# Designing an antibody against FlgB

How can an antibody cover a greasy surface without burying the nearby charges unpaired? The bacterial flagellar rod protein FlgB poses this problem at a largely helical site where leucines and valines lie beside acidic and basic side chains.

Every structure and binding outcome here is computed, not measured.

Target: MALVGLERALDVLVMRAQVLAGNLANASTPGYLRRDVPFYEAMRTALAGQPLSRVPTRLDMTSAVRGDGNNTTPEKELAALTETSLLYRTILQLTEKGLAQLQAAITEGRRV

Starting antibody Fv: VH: QVQLVESGGGVVQPGGSLRLSCAASGFSFSNDEMHWVRQVPGKGLEWVAIISYGGRLKYYADSVQGRFTISRDNSKKTLFLRMNSLRAEDTAVYYCAKLTDGDNYRDYWGQGTLVTVSS VL: DIQMTQSPSTLSASVGDRVTITCRASQGIDNYLAWYQQKPGKAPKLLIYKASNLQSGVPSRFSGSGSGTEFTLTITSLQPEDFATYYCQQDESTYTFGQGTKVEIK

Predicted structure:
Amino acid sequence: MALVGLERALDVLVMRAQVLAGNLANASTPGYLRRDVPFYEAMRTALAGQPLSRVPTRLDMTSAVRGDGNNTTPEKELAALTETSLLYRTILQLTEKGLAQLQAAITEGRRV
Amino acid sequence: QVQLVESGGGVVQPGGSLRLSCAASGFSFSNDEMHWVRQVPGKGLEWVAIISYGGRLKYYADSVQGRFTISRDNSKKTLFLRMNSLRAEDTAVYYCAKLTDGDNYRDYWGQGTLVTVSS
Amino acid sequence: DIQMTQSPSTLSASVGDRVTITCRASQGIDNYLAWYQQKPGKAPKLLIYKASNLQSGVPSRFSGSGSGTEFTLTITSLQPEDFATYYCQQDESTYTFGQGTKVEIK
Repeated sequence: MALVGLERALDVLVMRAQVLAGNLANASTPGYLRRDVPFYEAMRTALAGQPLSRVPTRLDMTSAVRGDGNNTTPEKELAALTETSLLYRTILQLTEKGLAQLQAAITEGRRV
Repeated sequence: QVQLVESGGGVVQPGGSLRLSCAASGFSFSNDEMHWVRQVPGKGLEWVAIISYGGRLKYYADSVQGRFTISRDNSKKTLFLRMNSLRAEDTAVYYCAKLTDGDNYRDYWGQGTLVTVSS
Repeated sequence: DIQMTQSPSTLSASVGDRVTITCRASQGIDNYLAWYQQKPGKAPKLLIYKASNLQSGVPSRFSGSGSGTEFTLTITSLQPEDFATYYCQQDESTYTFGQGTKVEIK
């Protein structure tokens, strides 16, 4: 059922946007470690229609740490936020092309 | 006890507009996709529209695309169908429904509300 | 849209008969098929989901089978309350009902 998976995918995108906005808000906070959603895994679960009681968020322990202990890169956070927002709009726009086209795109790329 | 109660049906002229409402109770309305399904008296069922549980995604049958708008108010547990540019072929009983999907095997149907489009 | 074609359109049968209703999809729908029963003046009622799973409260004389493009609803011993119209419905891609099969008393 495509609508359940797509609505859950929208929830993942909203949560990711909030997390990325939070990283931007703390770009000057000493010792702040950025958070992200494990995006591919969360989206795959959502698009497959599987229940996701809440969208997971994780500390990013792999990004380079600045002299103040902060590991955000504001330019990269903004780029990721922009990509997240574009995908959100893209999912909404696919409804204009009909459910059949949307189902085909999901099932071709996301079957596990 | 689950109830779906449609209202707003009636007689309207071709080209007219009508808004159907469906009051839901007895289940977790805000967690379910909701549908409109119609049936010309004495004929078969025709799916009309679906709206996602959050209301952000909507799909329509080709026959009503561009003329009908499905919407919902989760706080009031109400489903809506706004019908514009009505045609004679839109004459039918309209059902508010929750249909089975992959994870949810229960169906709920209202009693239906009759829409008649005639001059 | 995926076209759903039921056969027969009308079926005459006696109490106790085995009846079989067939539904064909215009393209593969895996097992995303449901069967509904509708009596005059009433809303439809789900019988079978995902091609073969019996809905709670539905008598075991009803069964469903098939996958891909060909599906069957079987009633193994027709009862007086089973005289109704039956619809298949796919939800693989959009939502499409078959045109219905009316089961009448002979």

Numbering is sequential along each chain. Each round mutates the baseline, the best design so far, and is compared with it.

## Round 1: heavy-chain S52E/L57F, light-chain D91G

Heavy-chain S52 hydrogen-bonds to target E7, and heavy-chain L57 nestles among target L3, L6, L10, I91 and L92. Light-chain D91 grazes target M1. What follows from S52E/L57F with D91G?

Prediction: The variant comes out far behind, without a reliable pose. Charge repulsion at target E7 or crowding by phenylalanine could be responsible.

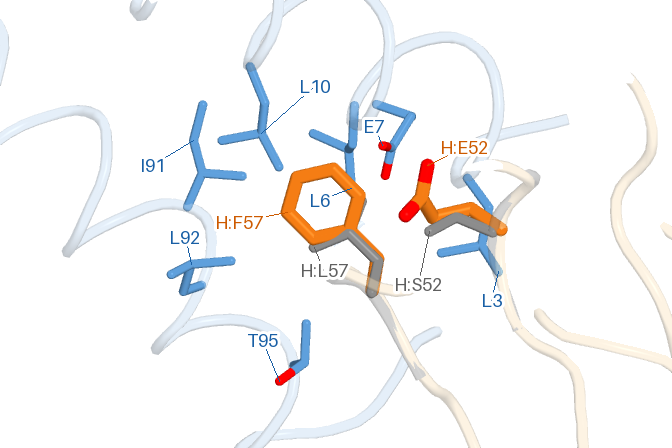
Heavy-chain S52E/L57F overlaid on the baseline pose near target L3, E7 and L92, with old side chains gray, new ones orange and target residues blue. The close-ups each come from a single predicted structure, whose polar contacts are dashed; the text goes by what most predictions agree on, which may be fewer bonds.

## Round 2: heavy-chain Y53N/G54L/R56L

In CDR-H2, heavy-chain Y53 hydrogen-bonds to target D11, G54 skims target E7, and R56 forms salt bridges with both acids. How does Y53N/G54L/R56L fare?

Prediction: The effect is negative, and the pose becomes uncertain. Losing arginine's charge is a plausible cause, though not an isolated one.

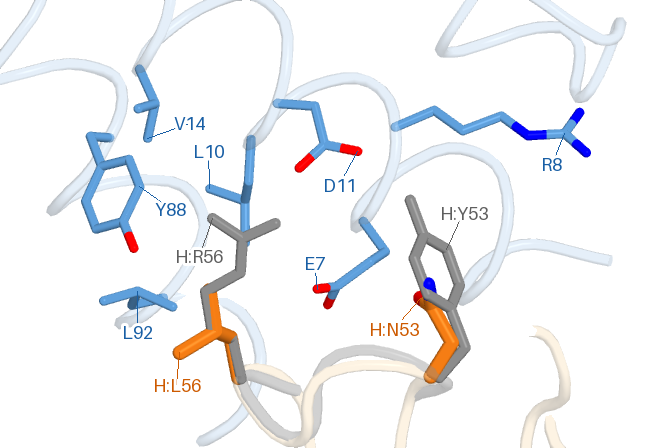
Heavy-chain Y53N/R56L overlaid on the baseline pose near target E7, L10 and D11.

## Round 3: heavy-chain G102A, light-chain T94L/Y95K

Heavy-chain G102 and light-chain T94 lack steady target contacts, while light-chain Y95 rests against target M1. What do G102A and T94L/Y95K change?

Prediction: Binding is about the same, so the baseline stays. Light-chain L94 reaches target E96, but the new alanine and lysine find no steady partner.

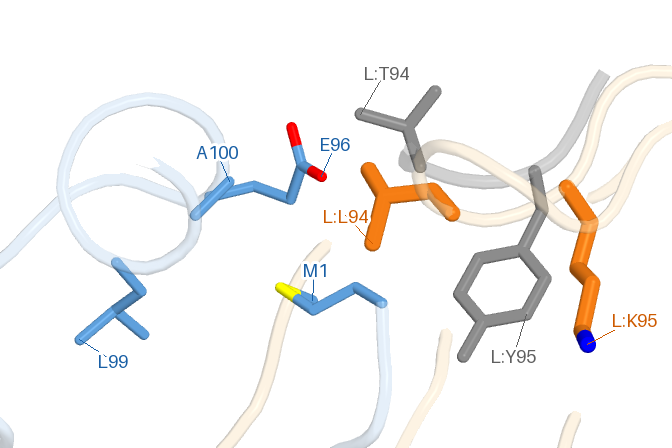
Light-chain T94L/Y95K near target M1 and E96.

## Round 4: heavy-chain Y59F

Heavy-chain Y59 lies against target L3, T95 and L99. What happens when Y59F removes its hydroxyl?

Prediction: The effect is neutral, and tyrosine stays. Phenylalanine meets target L3, T95 and G98, suggesting that the ring does most of the work.

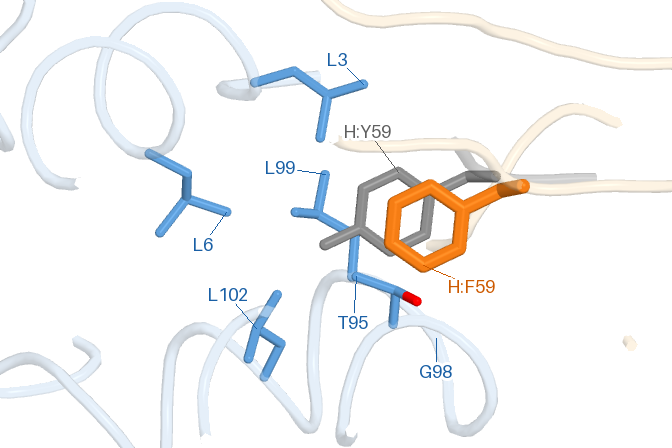
Heavy-chain Y59F near target L3, T95 and G98.

## Round 5: heavy-chain E33Y

Heavy-chain E33, in CDR-H1, touches target L3 and V4 and hydrogen-bonds to the latter's backbone. What does E33Y do here?

Prediction: Binding weakens sharply, and no dependable pose emerges. A bulky ring probably cannot replace a carboxylate that accepts hydrogen bonds from backbone amides.

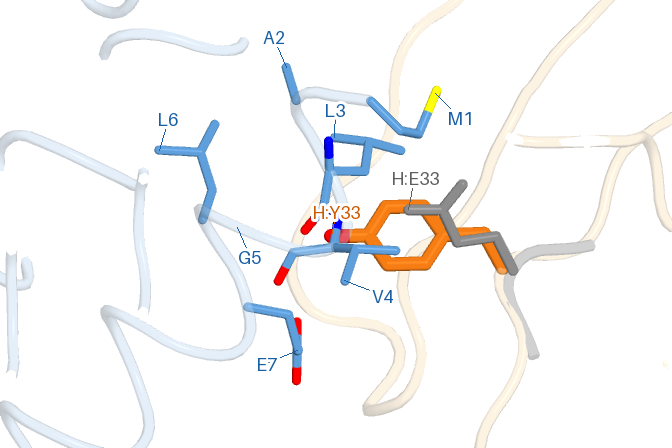
Heavy-chain E33Y overlaid on the baseline pose near target L3 and V4.

## Round 6: heavy-chain D103Y

Heavy-chain D103, in CDR-H3, has no steady contact with FlgB. How does D103Y compare?

Prediction: It comes out ahead and becomes the baseline. The pose shifts, with tyrosine touching target V4, A48, G49 and V112 and hydrogen-bonding to the A48 backbone. The ring probably covers nonpolar surface that aspartate left unused.

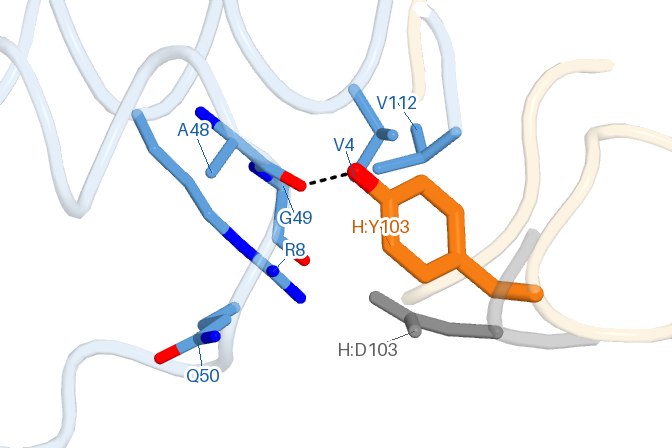
Heavy-chain D103Y near target V4, A48, G49 and V112.

## Round 7: heavy-chain E33D, light-chain S93T/Y95I

Heavy-chain E33 hydrogen-bonds to the target V4 backbone. Light-chain S93 brushes target E96, and light-chain Y95 bonds to the target M1 backbone. What comes of E33D with S93T/Y95I?

Prediction: Little changes, and the baseline holds. Aspartate bonds to the target L3 backbone instead, apparently filling the same role, while both new light-chain residues make only faint contact.

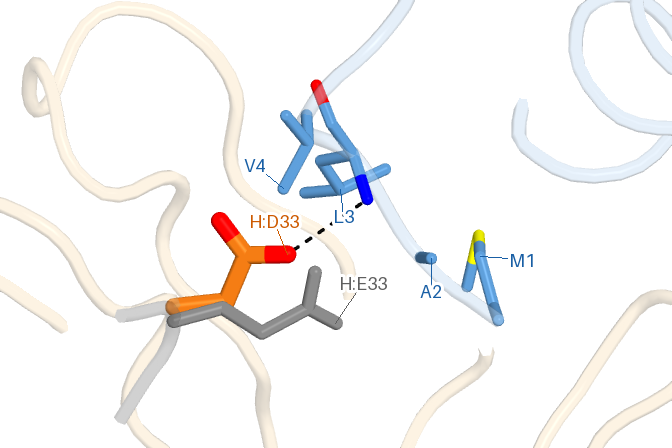
Heavy-chain E33D near target L3 and V4.

## Round 8: light-chain D91Q/E92Y

Light-chain D91 and E92, in CDR-L3, both form salt bridges with target R111. What is the effect of D91Q/E92Y?

Prediction: The pair comes out behind. The pose shifts, glutamine grazes target M1, and tyrosine meets target Q103. Removing both acids may cost more than the ring gains.

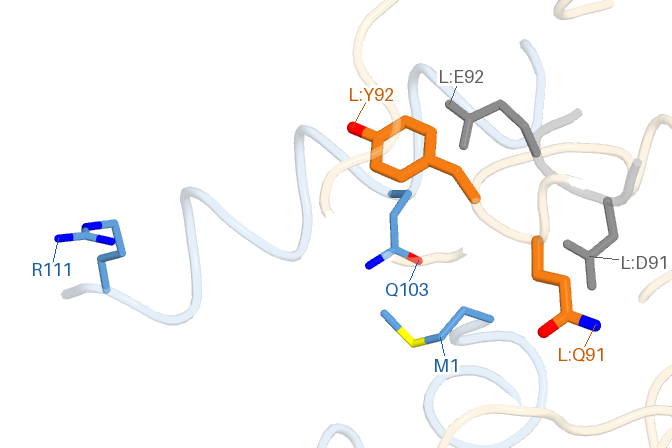
Light-chain D91Q/E92Y near target M1, Q103 and R111.

## Round 9: heavy-chain E33D/Y103D, light-chain E92L

Heavy-chain E33 bonds to the target V4 backbone, heavy-chain Y103 covers target V4 and G49, and light-chain E92 pairs with target R111. Where does E33D/Y103D with E92L land?

Prediction: The effect is strongly negative, with no trustworthy pose. Reversing round 6 probably contributes, as may the lost salt bridge.

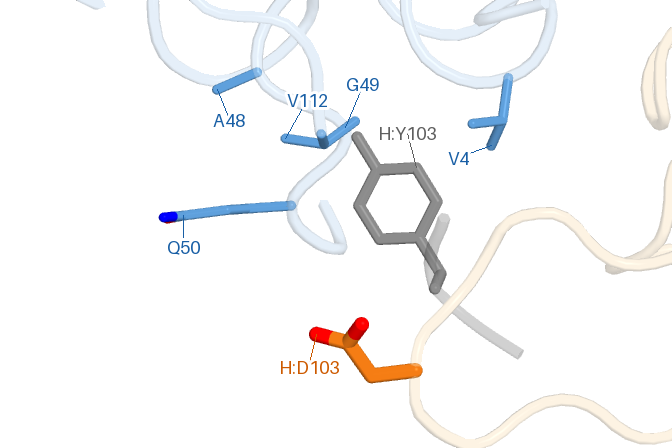
Heavy-chain Y103D overlaid on the baseline pose near target V4, A48 and G49.

## Round 10: heavy-chain Y103D, light-chain S93N/Y95F

Heavy-chain Y103 lies against target V4, A48 and G49, while light-chain S93 skims target E96 and light-chain Y95 holds target M1. What about Y103D with S93N/Y95F?

Prediction: Binding weakens. Aspartate and phenylalanine lack steady contacts, and asparagine only brushes target G98. Given round 6, losing the heavy-chain ring is the likeliest cause.

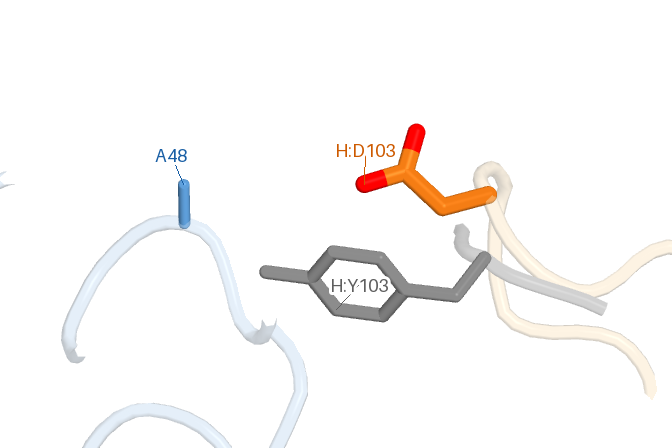
Heavy-chain Y103D near target A48, with the earlier binder overlaid on the new pose.

## Round 11: heavy-chain R56Q

Heavy-chain R56 forms salt bridges with target E7 and D11 and a hydrogen bond with target Y88. How does R56Q, polar but uncharged, perform?

Prediction: It falls far behind. Glutamine hydrogen-bonds to the same residues but cannot form salt bridges, so the positive charge itself appears to matter.

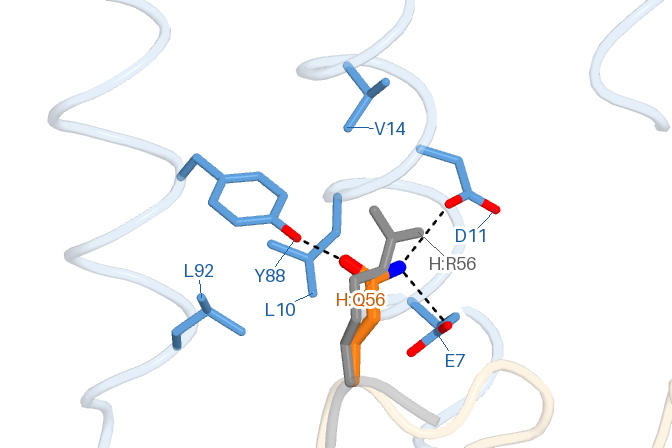
Heavy-chain R56Q near target E7, D11 and Y88.

## Round 12: heavy-chain G54K, light-chain E92Y

Heavy-chain G54 hardly reaches target E7, and light-chain E92 pairs with target R111. What do G54K and E92Y do together?

Prediction: Binding strengthens greatly, making this the new baseline. Lysine forms a salt bridge with target D11 and a backbone hydrogen bond to target E7. Tyrosine meets target Q103 and bonds backbone to backbone with target M1. Extra positive charge plausibly suits the acidic patch, but neither mutation is tested alone.

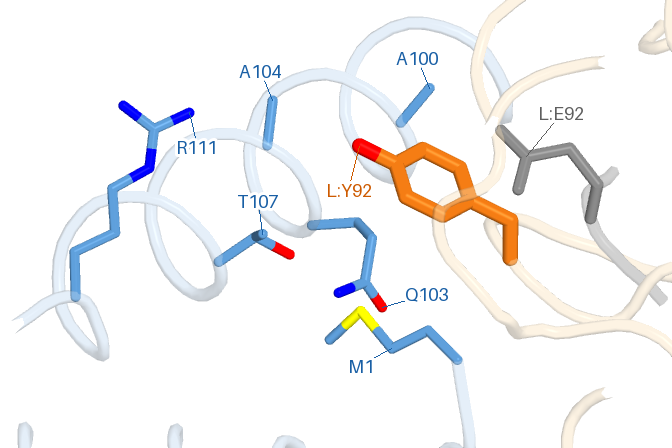
Light-chain E92Y near target M1, Q103 and R111.

## Round 13: heavy-chain L57E, light-chain D91N/Y92W

Heavy-chain L57 sits in the target's leucine-rich patch. Light-chain D91 and Y92 hold target M1 through their backbones. What results from L57E with D91N/Y92W?

Prediction: The effect is heavily negative, leaving the pose unresolved. Burying a charge among leucines is the chief suspect, though the light-chain mutations may contribute.

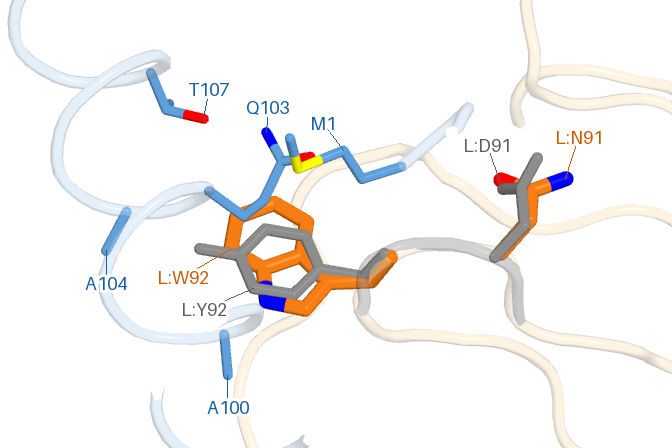
Light-chain D91N/Y92W overlaid on the baseline pose near target M1 and Q103.

## Round 14: heavy-chain Y103Q, light-chain Y32T

Heavy-chain Y103 now touches target A2, V4 and G49, and light-chain Y32, in CDR-L1, hydrogen-bonds to target Q103. How do Y103Q and Y32T compare?

Prediction: They come out behind. Glutamine retains only target G49, bonding to its backbone, and threonine has no steady contact. Both probably cover too little surface.

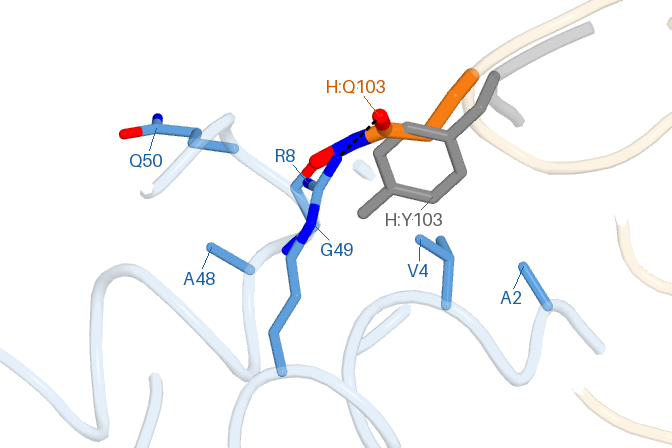
Heavy-chain Y103Q near target A2, V4 and G49.

## Round 15: heavy-chain G55T, light-chain T94I

Heavy-chain G55 grazes target E7, and light-chain T94 leans on target E96. Do G55T and T94I make a difference?

Prediction: The variant finishes level and is not kept. Isoleucine also reaches target L99, while threonine stays marginal. Both positions seem tolerant.

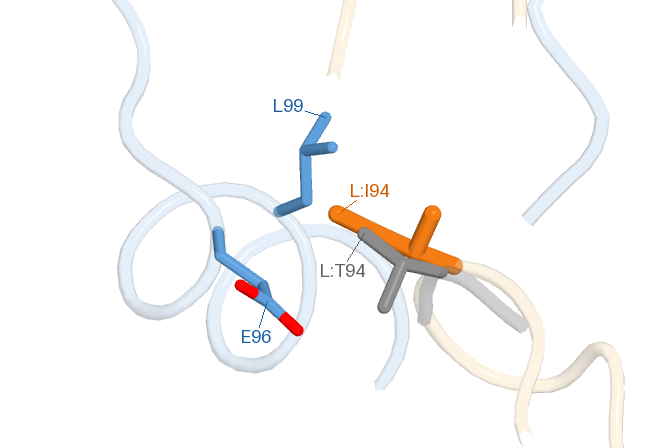
Light-chain T94I near target E96 and L99.

## Round 16: heavy-chain L57V

Heavy-chain L57 contacts target L3, L6, L10, I91 and L92. What happens with L57V, which is one carbon smaller?

Prediction: Binding weakens drastically, and no credible pose remains. Valine is also hydrophobic, so leucine's reach and shape probably matter, consistent with the phenylalanine and glutamate variants.

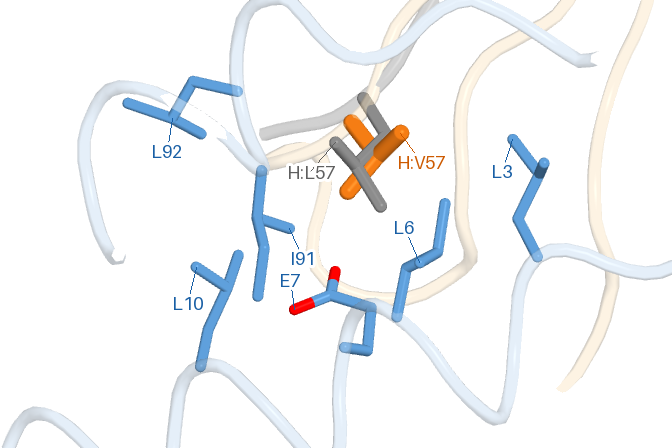
Heavy-chain L57V overlaid on the baseline pose near target L3, L6, L10, I91 and L92.

## Round 17: heavy-chain E33D/Y53L/G102P

Heavy-chain E33 bonds to the backbone of target L3 and V4, heavy-chain Y53 touches target V4 and E7, and heavy-chain G102 skims target A2. What does E33D/Y53L/G102P bring?

Prediction: The effect is positive, and all three enter the baseline. Aspartate keeps the bond to target L3, while leucine and proline repeat their predecessors' contacts. The contacts do not explain the gain, though proline might stiffen CDR-H3.

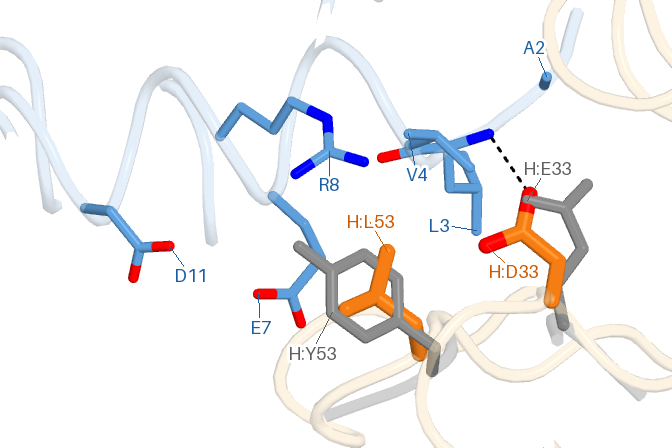
Heavy-chain E33D/Y53L near target L3, V4 and E7.

## Round 18: heavy-chain L53Y, light-chain Y92S

Heavy-chain L53 rests against target V4 and E7, and light-chain Y92 engages target M1 and Q103. How do L53Y and Y92S fare?

Prediction: They come out far behind. The restored tyrosine keeps leucine's partners, but serine loses target Q103 and the backbone bond to target M1. Heavy-chain K54 also loses its hydrogen bond to target E7. Either mutation could be responsible.

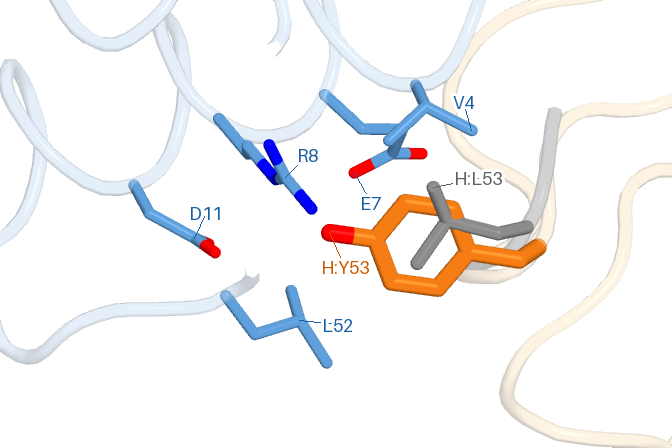
Heavy-chain L53Y near target V4 and E7.

## The resulting design

The round 17 design is best overall and is predicted to bind far better than the start, with a confidently modelled interface. It carries heavy-chain E33D/Y53L/G54K/G102P/D103Y and light-chain E92Y.

Final sequence: VH: QVQLVESGGGVVQPGGSLRLSCAASGFSFSNDDMHWVRQVPGKGLEWVAIISLKGRLKYYADSVQGRFTISRDNSKKTLFLRMNSLRAEDTAVYYCAKLTDPYNYRDYWGQGTLVTVSS VL: DIQMTQSPSTLSASVGDRVTITCRASQGIDNYLAWYQQKPGKAPKLLIYKASNLQSGVPSRFSGSGSGTEFTLTITSLQPEDFATYYCQQDYSTYTFGQGTKVEIK

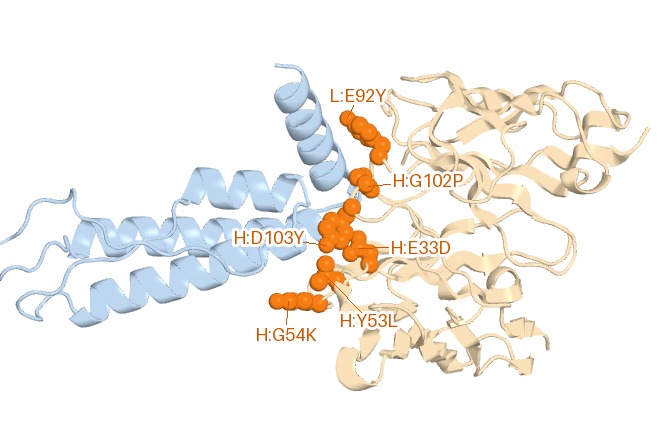
The whole complex, with FlgB pale blue, the antibody pale orange and mutated side chains as orange spheres.

## What FlgB wants from a binder

The predictions favor leucine at heavy-chain 57, fitted among target L3, L6, L10, I91 and L92, with an aromatic ring nearby at heavy-chain 59. Target E7 and D11 call for positive charge: arginine at heavy-chain 56, probably helped by lysine at 54. Heavy-chain 33 needs an acid facing the target's N-terminal backbone, and heavy-chain 103 does best with tyrosine against target V4 and G49. Light-chain Y92 beside target Q103 is supported only in combination, while light-chain 93 to 95 look fairly permissive.

The predictions argue against reshaping or charging heavy-chain 57, neutralizing heavy-chain 56, placing a ring at heavy-chain 33, or trading heavy-chain Y103 for a smaller polar residue.